# Substitutions in a nanobody designed against a DRTGG domain-containing protein

An arginine projected from one helix of the site on this bacterial DRTGG domain-containing protein, near a nonpolar patch of methionine, leucine and isoleucine. The structures and binding effects described here were computed, and none was measured.

Target: MTLLEVQKTLQAELLTLNVDLSRDVSSACASDLMSDVLAFHSPNTLILTGLTNQQTIRTVEIADAVGVVFVRGKRPENEIIEFALKKQIPLMTTNYCMYDASGLLYAKGLSGVTEQVRNFHKRND

Starting nanobody: QVQLQESGGGLVQAGGSLRLSCAASGILNSNPVYAWYRQTPGKQRERIAIIYILGQTYYVDSVKGRFTISRDDAKNTMYLQMNSLIPEDTAVYYCNLIEVGDHSLDDFWGRGTQVTVSS

The two are predicted to dock like this:
């Protein structure tokens, strides 16, 4: 599915104007832990989170995620939105809670990051 | 305080190879993510390669197939093997080390090393 389809499915407000919403999303990671965002990365992974601080956006950039959906109507400071726009990182906000947002996307066929989790545990065993 | 030292830069003819090293000194609190960036005058610093904690690697298209990032966690060192170099690879190359906890991020940078590829 595309970022535009994510936006419609979650009734999300786009915070970073003039970013490409036609990009494909192949998986999603829902977490409030920055360590999870990096552990389960891929270039086409969407991040769902309640974290809105600068470190989280830097973590998303490092992970090369396709975009971020803030849950529970959470909204970062304007300076953070401007940083994300300069980096062409799509940011959205939805009123859905994390579980409901994840469920809506899963019902549309967007898979999670289970394979990345299994690979992570194998290496650390 | 973590400090990073790049080495292995220099002058090389087109088609040649170089191996960059980045040694981390100081106390690491967790296994890091490593990245290589490069910068040409008048342009923003560009990430060209990254290696994650489990050894997964990603490259920008301009270096894919020619450059290889690797890590030696026993030595707290990462490497960039650069093959089939072209003049467009001329830049200052920066080592980046990132430690990420559940609620924290520490971002460290080297001083950079010059790579010059002559035609």
């Amino acid at each position: 599915m595309t970022l535009l389809e994510v936006q419609k499915t979650l009734q999300a407000e786009l915070l970073t104007l003039n970013v490409d919403l036609s990009r494909d999303v192949s998986s999603a990671c829902a977490s409030d832990l920055m360590s999870d965002v990096l552990a389960f990365h891929s270039p086409n992974t969407l991040i769902l989170t309640g974290l809105t601080n600068q470190q989280t956006i830097r973590t998303v950039e490092i992970a090369d995620a396709v975009g971020v959906v803030f849950v529970r109507g959470k909204r970062p400071e304007n300076e953070i939105i401007e940083f994300a726009l300069k980096k062409q990182i799509p940011l959205m906000t939805t009123n859905y809670c994390m579980y409901d947002a994840s469920g809506l996307l899963y019902a549309k066929g967007l898979s999670g990051v289970t394979e990345q989790v299994r690979n992570f545990h194998k290496r650390n065993d | 305080q973590v400090q990073l030292q790049e080495s292995g830069g220099g002058l090389v003819q087109a088609g040649g190879s170089l191996r960059l090293s980045c040694a981390a000194s100081g106390i690491l609190n967790s296994n890091p993510v490593y990245a290589w960036y490069r910068q040409t005058p008048g342009k923003q610093r560009e990430r060209i390669a990254i290696i994650y904690i489990l050894g997964q690697t990603y490259y920008v298209d301009s270096v894919k197939g020619r450059f290889t990032i690797s890590r030696d966690d026993a030595k707290n060192t990462m490497y960039l093997q650069m093959n089939s170099l072209i003049p467009e690879d001329t830049a200052v190359y920066y080592c980046n080390l990132i430690e990420v906890g559940d609620h924290s991020l520490d971002d460290f940078w080297g001083r950079g090393t010059q790579v010059t590829v002559s035609s």

Residues were numbered sequentially along each chain, without an antibody scheme. Initially, the nanobody's CDR3 lay across target L33, M34, S35, L38 and the helix bearing R58 and I62, while CDR2 reached target H41, P43, F120 and R123. Each mutant was built from and compared with the incumbent, the best design so far. All substitutions were in the binder.

1. G55L in CDR2 with S104G in CDR3 gave a much lower predicted affinity. Binder G55 had lacked a steady contact, and S104 had only grazed target M34 and Q55. No reliable complex emerged, and these sparse contacts did not explain the loss.

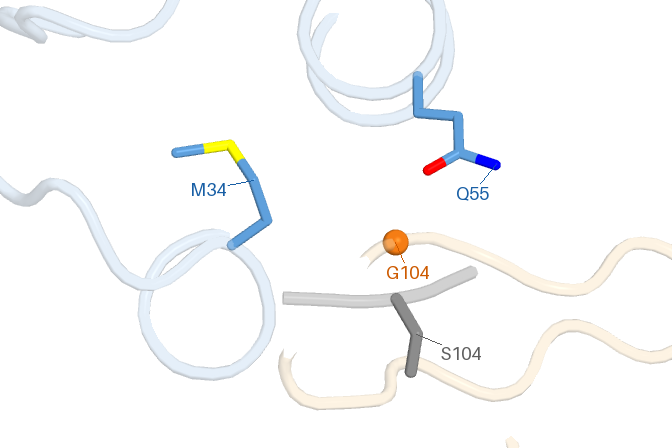
S104G near target M34 and Q55, with the old side chain gray, the new one orange and target residues blue. Only one of the repeated predictions is pictured each time, with dashes for its possible hydrogen bonds; the text follows the consensus of the predictions, so the two can differ.

2. V33F, in CDR1, was expected to be a weaker binder. The valine had just reached target L38, and the mutant could not be placed with confidence. A phenyl ring may have been too bulky there.

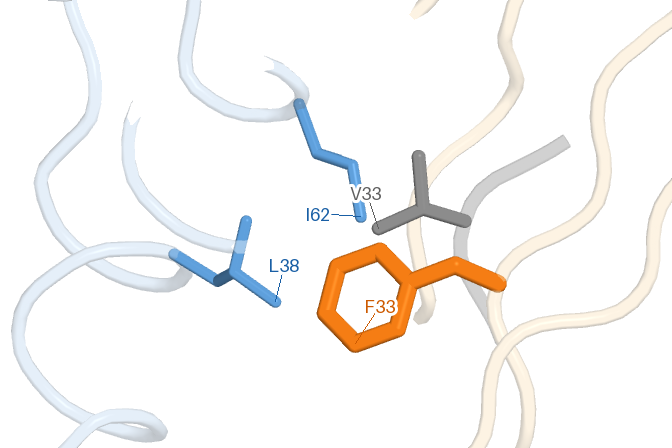
V33F with target L38 and I62.

3. Combining L54Y in CDR2 with L105Q in CDR3 lowered predicted affinity. Binder L54 had rested against target F120 and R123, and L105 against target Q55, R58 and T59. The mutant's pose was uncertain; either more polar replacement could have disturbed this packing.

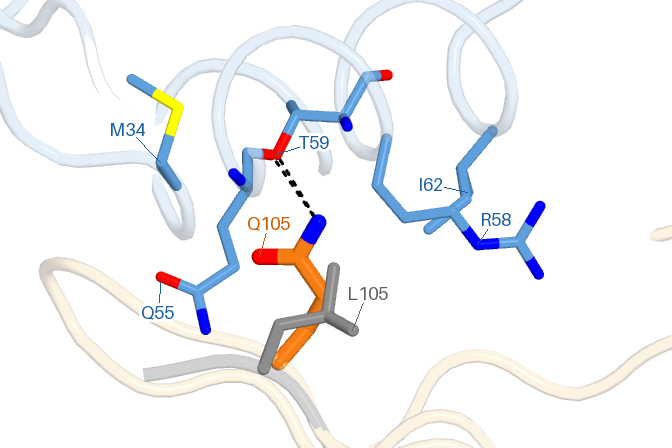
L105Q with target Q55, R58 and T59.

4. Predicted affinity fell with L54I and the CDR3 substitution D102I, and no dependable pose was found. Binder D102 had touched target L33 and hydrogen-bonded to S35 and the M34 backbone. Isoleucine offered no polar side chain, although its branching at position 54 might also have fitted target F120 poorly.

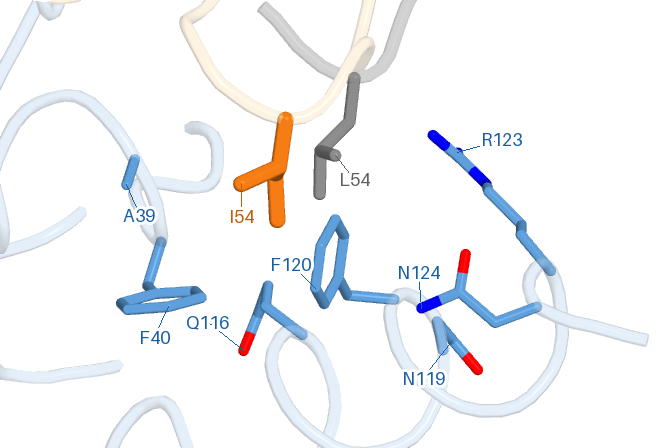
L54I with target F120 and R123.

5. Y52R in CDR2 with G101I in CDR3 produced a weaker predicted binder. Binder Y52 had lain against target L38, H41 and A63 and hydrogen-bonded to the I62 backbone, while G101 had bonded backbone to backbone with target S35. Without a trustworthy pose, the lost ring and the added bulk both remained possible causes.

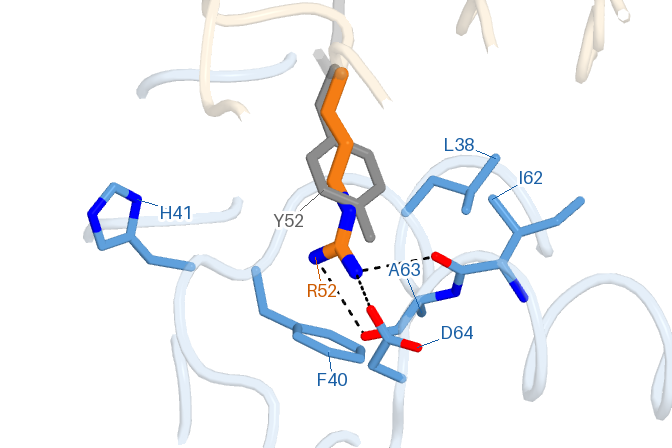
Y52R with target L38, H41, I62 and A63.

6. H103Y and D107E, both in CDR3, raised predicted affinity. Binder Y103 settled against target L33, which the histidine had only brushed. E107 kept the salt bridge to target R58 and also packed against it, plausibly through its extra methylene. Binder L105 gained contact with target I62. The pair's contributions were not separated, and both entered the incumbent.

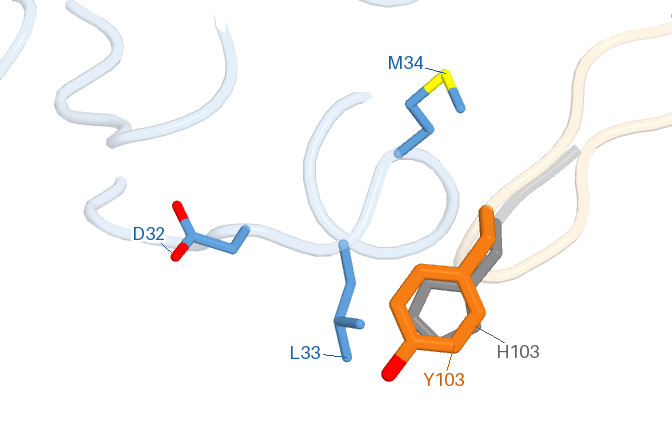
H103Y with target D32, L33 and M34.

7. G55L with Y58F, both in CDR2, left predicted affinity about the same. Binder L55 leaned on target R123, and F58 met target P43 as the tyrosine had. Binder I53 and L54 gained contacts with target F120 and N119, respectively, to no net benefit, and the incumbent stayed. Leucine at position 55 was thus tolerable in this background.

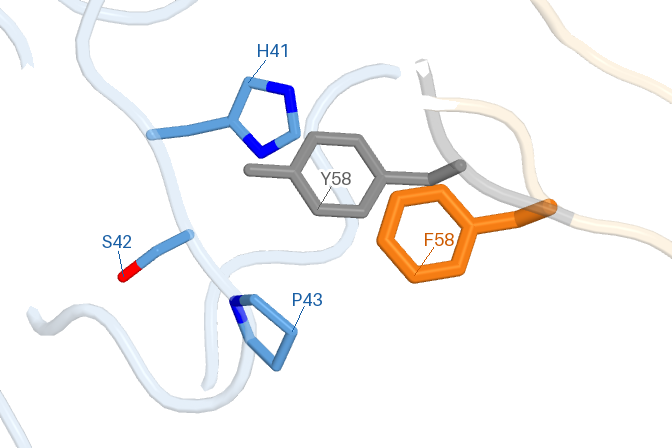
Y58F with target H41 and P43.

8. The Y103F, E107D mutant was expected to be a far weaker binder. Binder F103 still covered target L33, and D107 kept the salt bridge to target R58 but no longer packed against it. The shorter acid or the missing hydroxyl may have mattered, though the contact changes were small for such a loss.

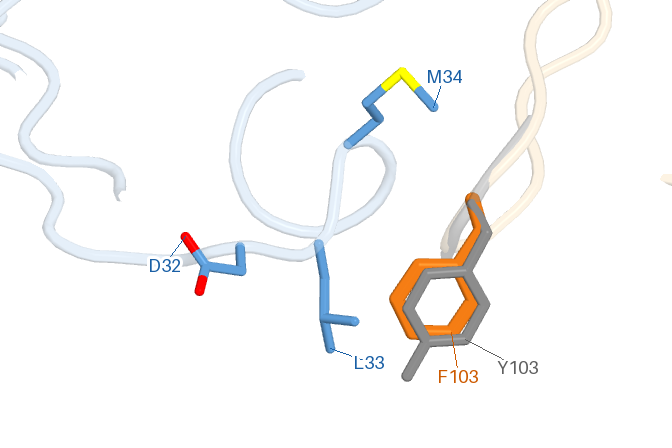
Y103F with target L33 and M34.

9. Q56A, in CDR2, made little difference to predicted affinity and was not kept. The glutamine's faint contacts with target A39 and H41 disappeared. Binder I53 gained contacts with target S35 and L38, while G101 lost its bond to target S35 and L105 its contact with target I62, changes that may have offset each other.

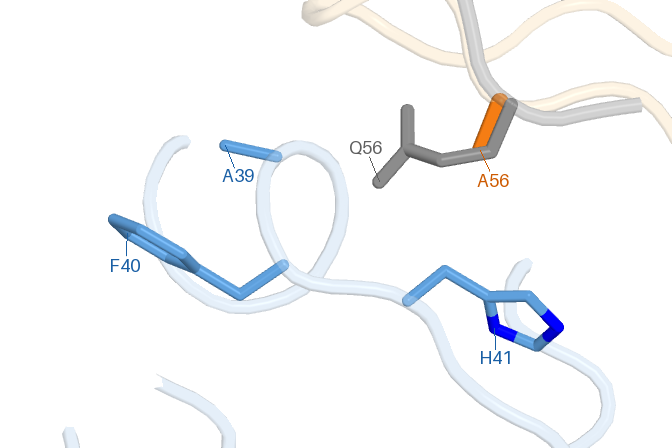
Q56A with target A39 and H41.

10. Predicted affinity dropped sharply with L105F and E107K, leaving no credible pose. Binder L105 had fitted against target R58, T59 and I62. Lysine replaced the acid paired with target R58, so charge repulsion was a likely cause, but the phenylalanine's effect could not be judged separately.

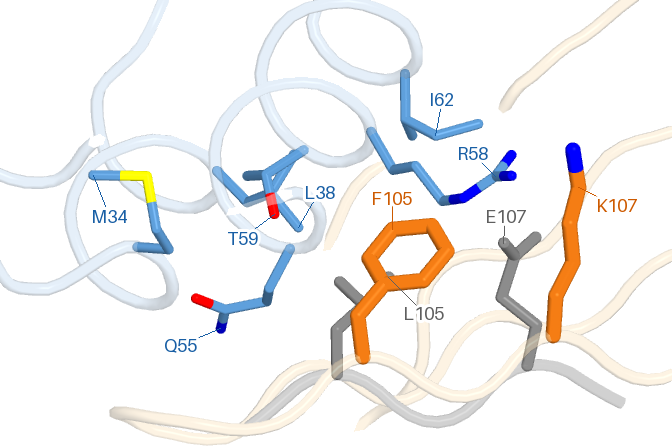
L105F and E107K with target R58, T59 and I62.

11. P32I, in CDR1, was expected to be a stronger binder and became the incumbent. Neither residue touched the target steadily. Binder I53, however, gained packing against target L38 and A39, and L105 against target M34. Removing the proline's constraint may have let neighboring loops settle differently.

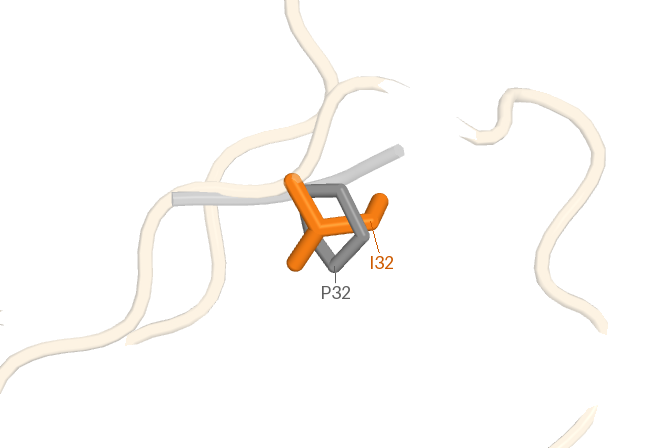
P32I, with no target residue close enough to be drawn.

12. V100M and D102L, in CDR3, gave a much weaker predicted binder whose placement was unreliable. Binder V100 had nestled against target M34, S35 and L38, and D102 had hydrogen-bonded to target S35. As in mutant 4, a nonpolar residue at 102 accompanied a loss, although the longer methionine might equally have crowded the patch.

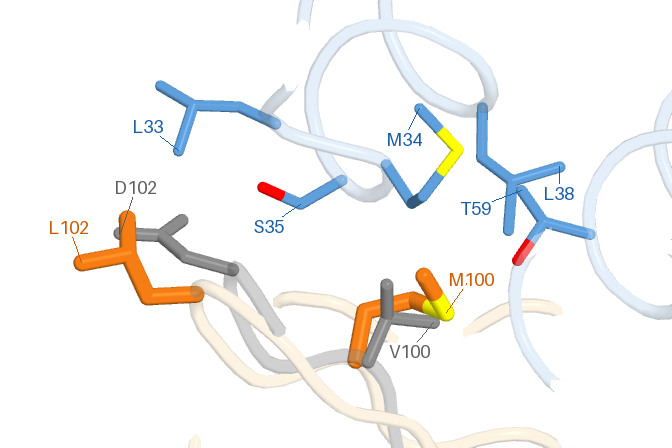
V100M and D102L with target L33, M34, S35 and L38.

13. With I53L in CDR2 and E107D, predicted affinity was far lower. Binder L53 still met target L38 and A39 and added S35, but lost the backbone hydrogen bond to L38. Binder Q56 also lost a bond to the target H41 backbone. D107 retained the salt bridge to target R58. Its presence in mutant 8 as well cast suspicion on the shorter acid, without isolating it.

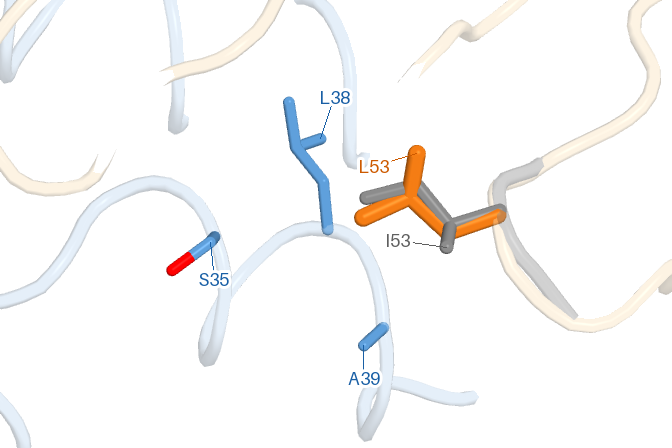
I53L with target S35, L38 and A39.

14. Y52H lowered predicted affinity. The histidine hydrogen-bonded to target H41 and still touched I62, but gave up the tyrosine's packing against L38 and A63 and its bonds to the I62 and A63 backbone. Binder V33, L54 and Q56 also lost contacts, and a salt bridge from binder R47 to target D64 did not compensate. The smaller ring probably lacked the necessary reach.

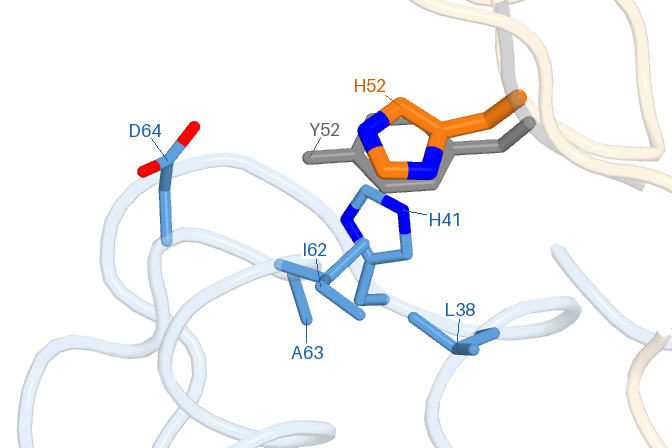
Y52H with target L38, H41, I62 and A63.

15. Y58F alone left predicted affinity essentially unchanged, and the incumbent stood. The phenylalanine stayed against target H41 but lost P43, while binder Y52 and L54 gained hydrogen bonds to target H41 and A39, respectively. As in mutant 7, this hydroxyl appeared dispensable.

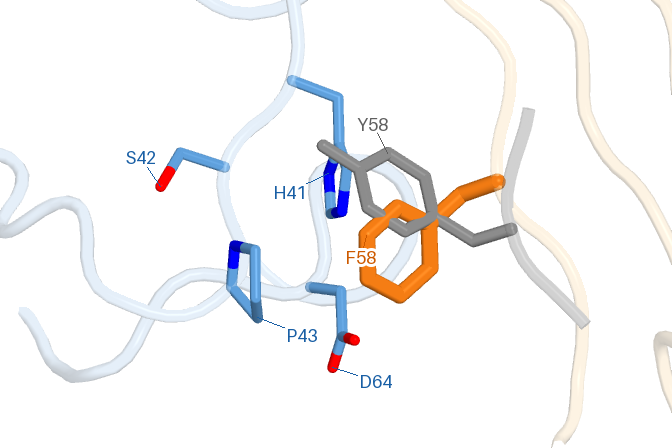
Y58F with target H41 and P43.

16. Y52F with S104G was expected to be a weaker binder. Binder F52 preserved the ring's packing but could not hydrogen-bond to the target I62 and A63 backbone. G104, like serine, scarcely reached the target, yet binder D102 lost its bond to target S35 and L105 its contact with target M34. The missing tyrosine hydroxyl or a looser CDR3 could have been responsible.

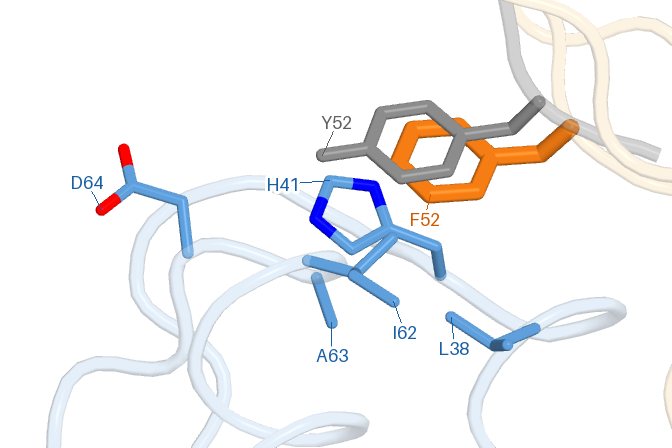
Y52F with target H41, I62 and A63.

17. Predicted affinity held steady with G101S, which was not adopted. Glycine and serine alike only skimmed target M34 and S35, suggesting room for a small side chain but little to gain from it.

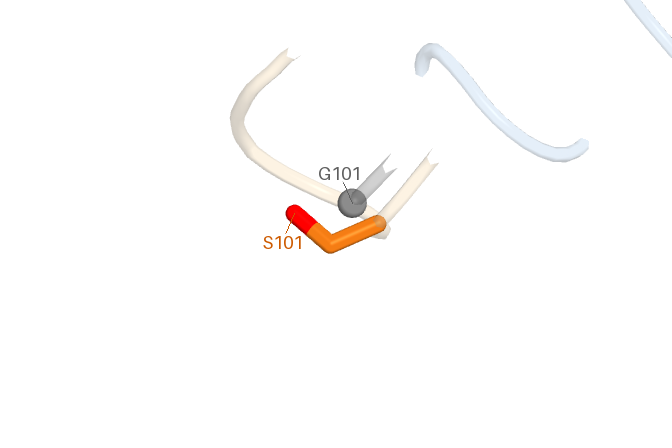
G101S, with no target residue close enough to be drawn.

18. S104D with L105W gave a higher predicted affinity and became the incumbent. Binder D104 hydrogen-bonded to target Q55 and, through a backbone bond, to S35, where serine had made only glancing contacts. W105 kept the leucine's contacts, extended the packing to target L38, Q55 and I62, and hydrogen-bonded to T59. An indole, broad but with a polar NH, plausibly suited this mixed surface, though neither substitution was tested alone. Elsewhere, binder N31 engaged target F120 and R123 and binder Y37 bonded to target R58, while binder V33 and Y52 lost some packing.

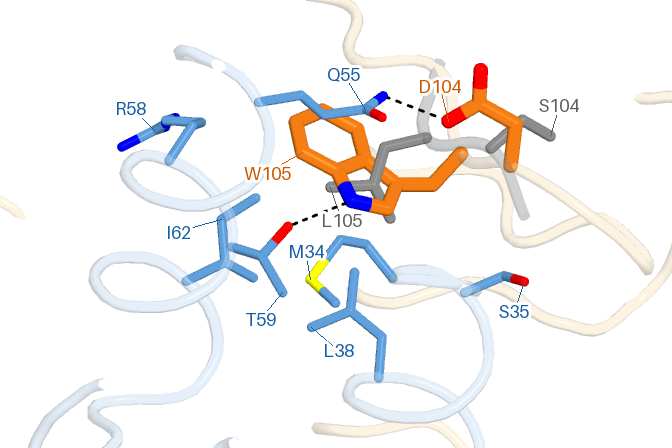
L105W and S104D with target S35, L38, Q55, T59 and I62, the old binder laid onto the new pose.

Mutant 18 was the best design overall, carrying P32I, H103Y, S104D, L105W and D107E. Its interface was modelled with confidence, and its predicted affinity was far higher than that of the starting nanobody.

Final nanobody: QVQLQESGGGLVQAGGSLRLSCAASGILNSNIVYAWYRQTPGKQRERIAIIYILGQTYYVDSVKGRFTISRDDAKNTMYLQMNSLIPEDTAVYYCNLIEVGDYDWDEFWGRGTQVTVSS

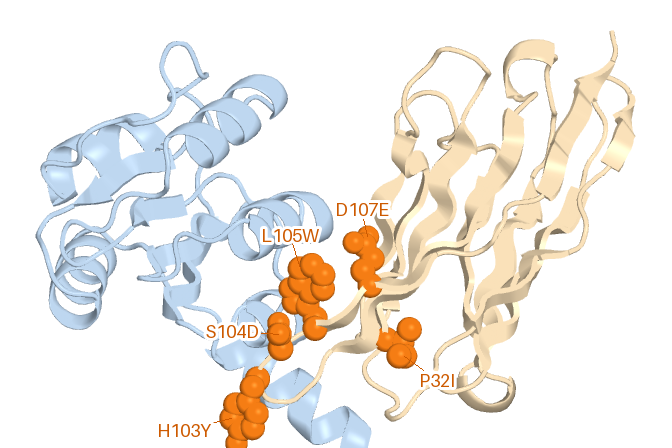
The final complex, with the target pale blue, the binder pale orange and side chains that differ from the start as orange spheres.

The predictions favored a binder whose CDR3 covered the target's nonpolar patch and bonded to its polar rim. This meant tryptophan at binder position 105 across target M34, L38, T59 and I62, aspartates at 102 and 104 near target S35 and Q55, tyrosine at 103 on target L33, and glutamate at 107 against target R58. Support for these came from paired substitutions. Single substitutions favored tyrosine over histidine at binder position 52, within reach of the target I62 backbone, and isoleucine over proline at 32, apparently through an indirect effect. Aliphatic residues at binder positions 53 and 54 covered target F120 and R123, while 56, 58 and 101 tolerated the modest changes tried. The predictions argued against phenylalanine at binder position 33 and, less directly, against nonpolar residues at 102, glycine at 104, and a shorter acid or a positive charge facing target R58.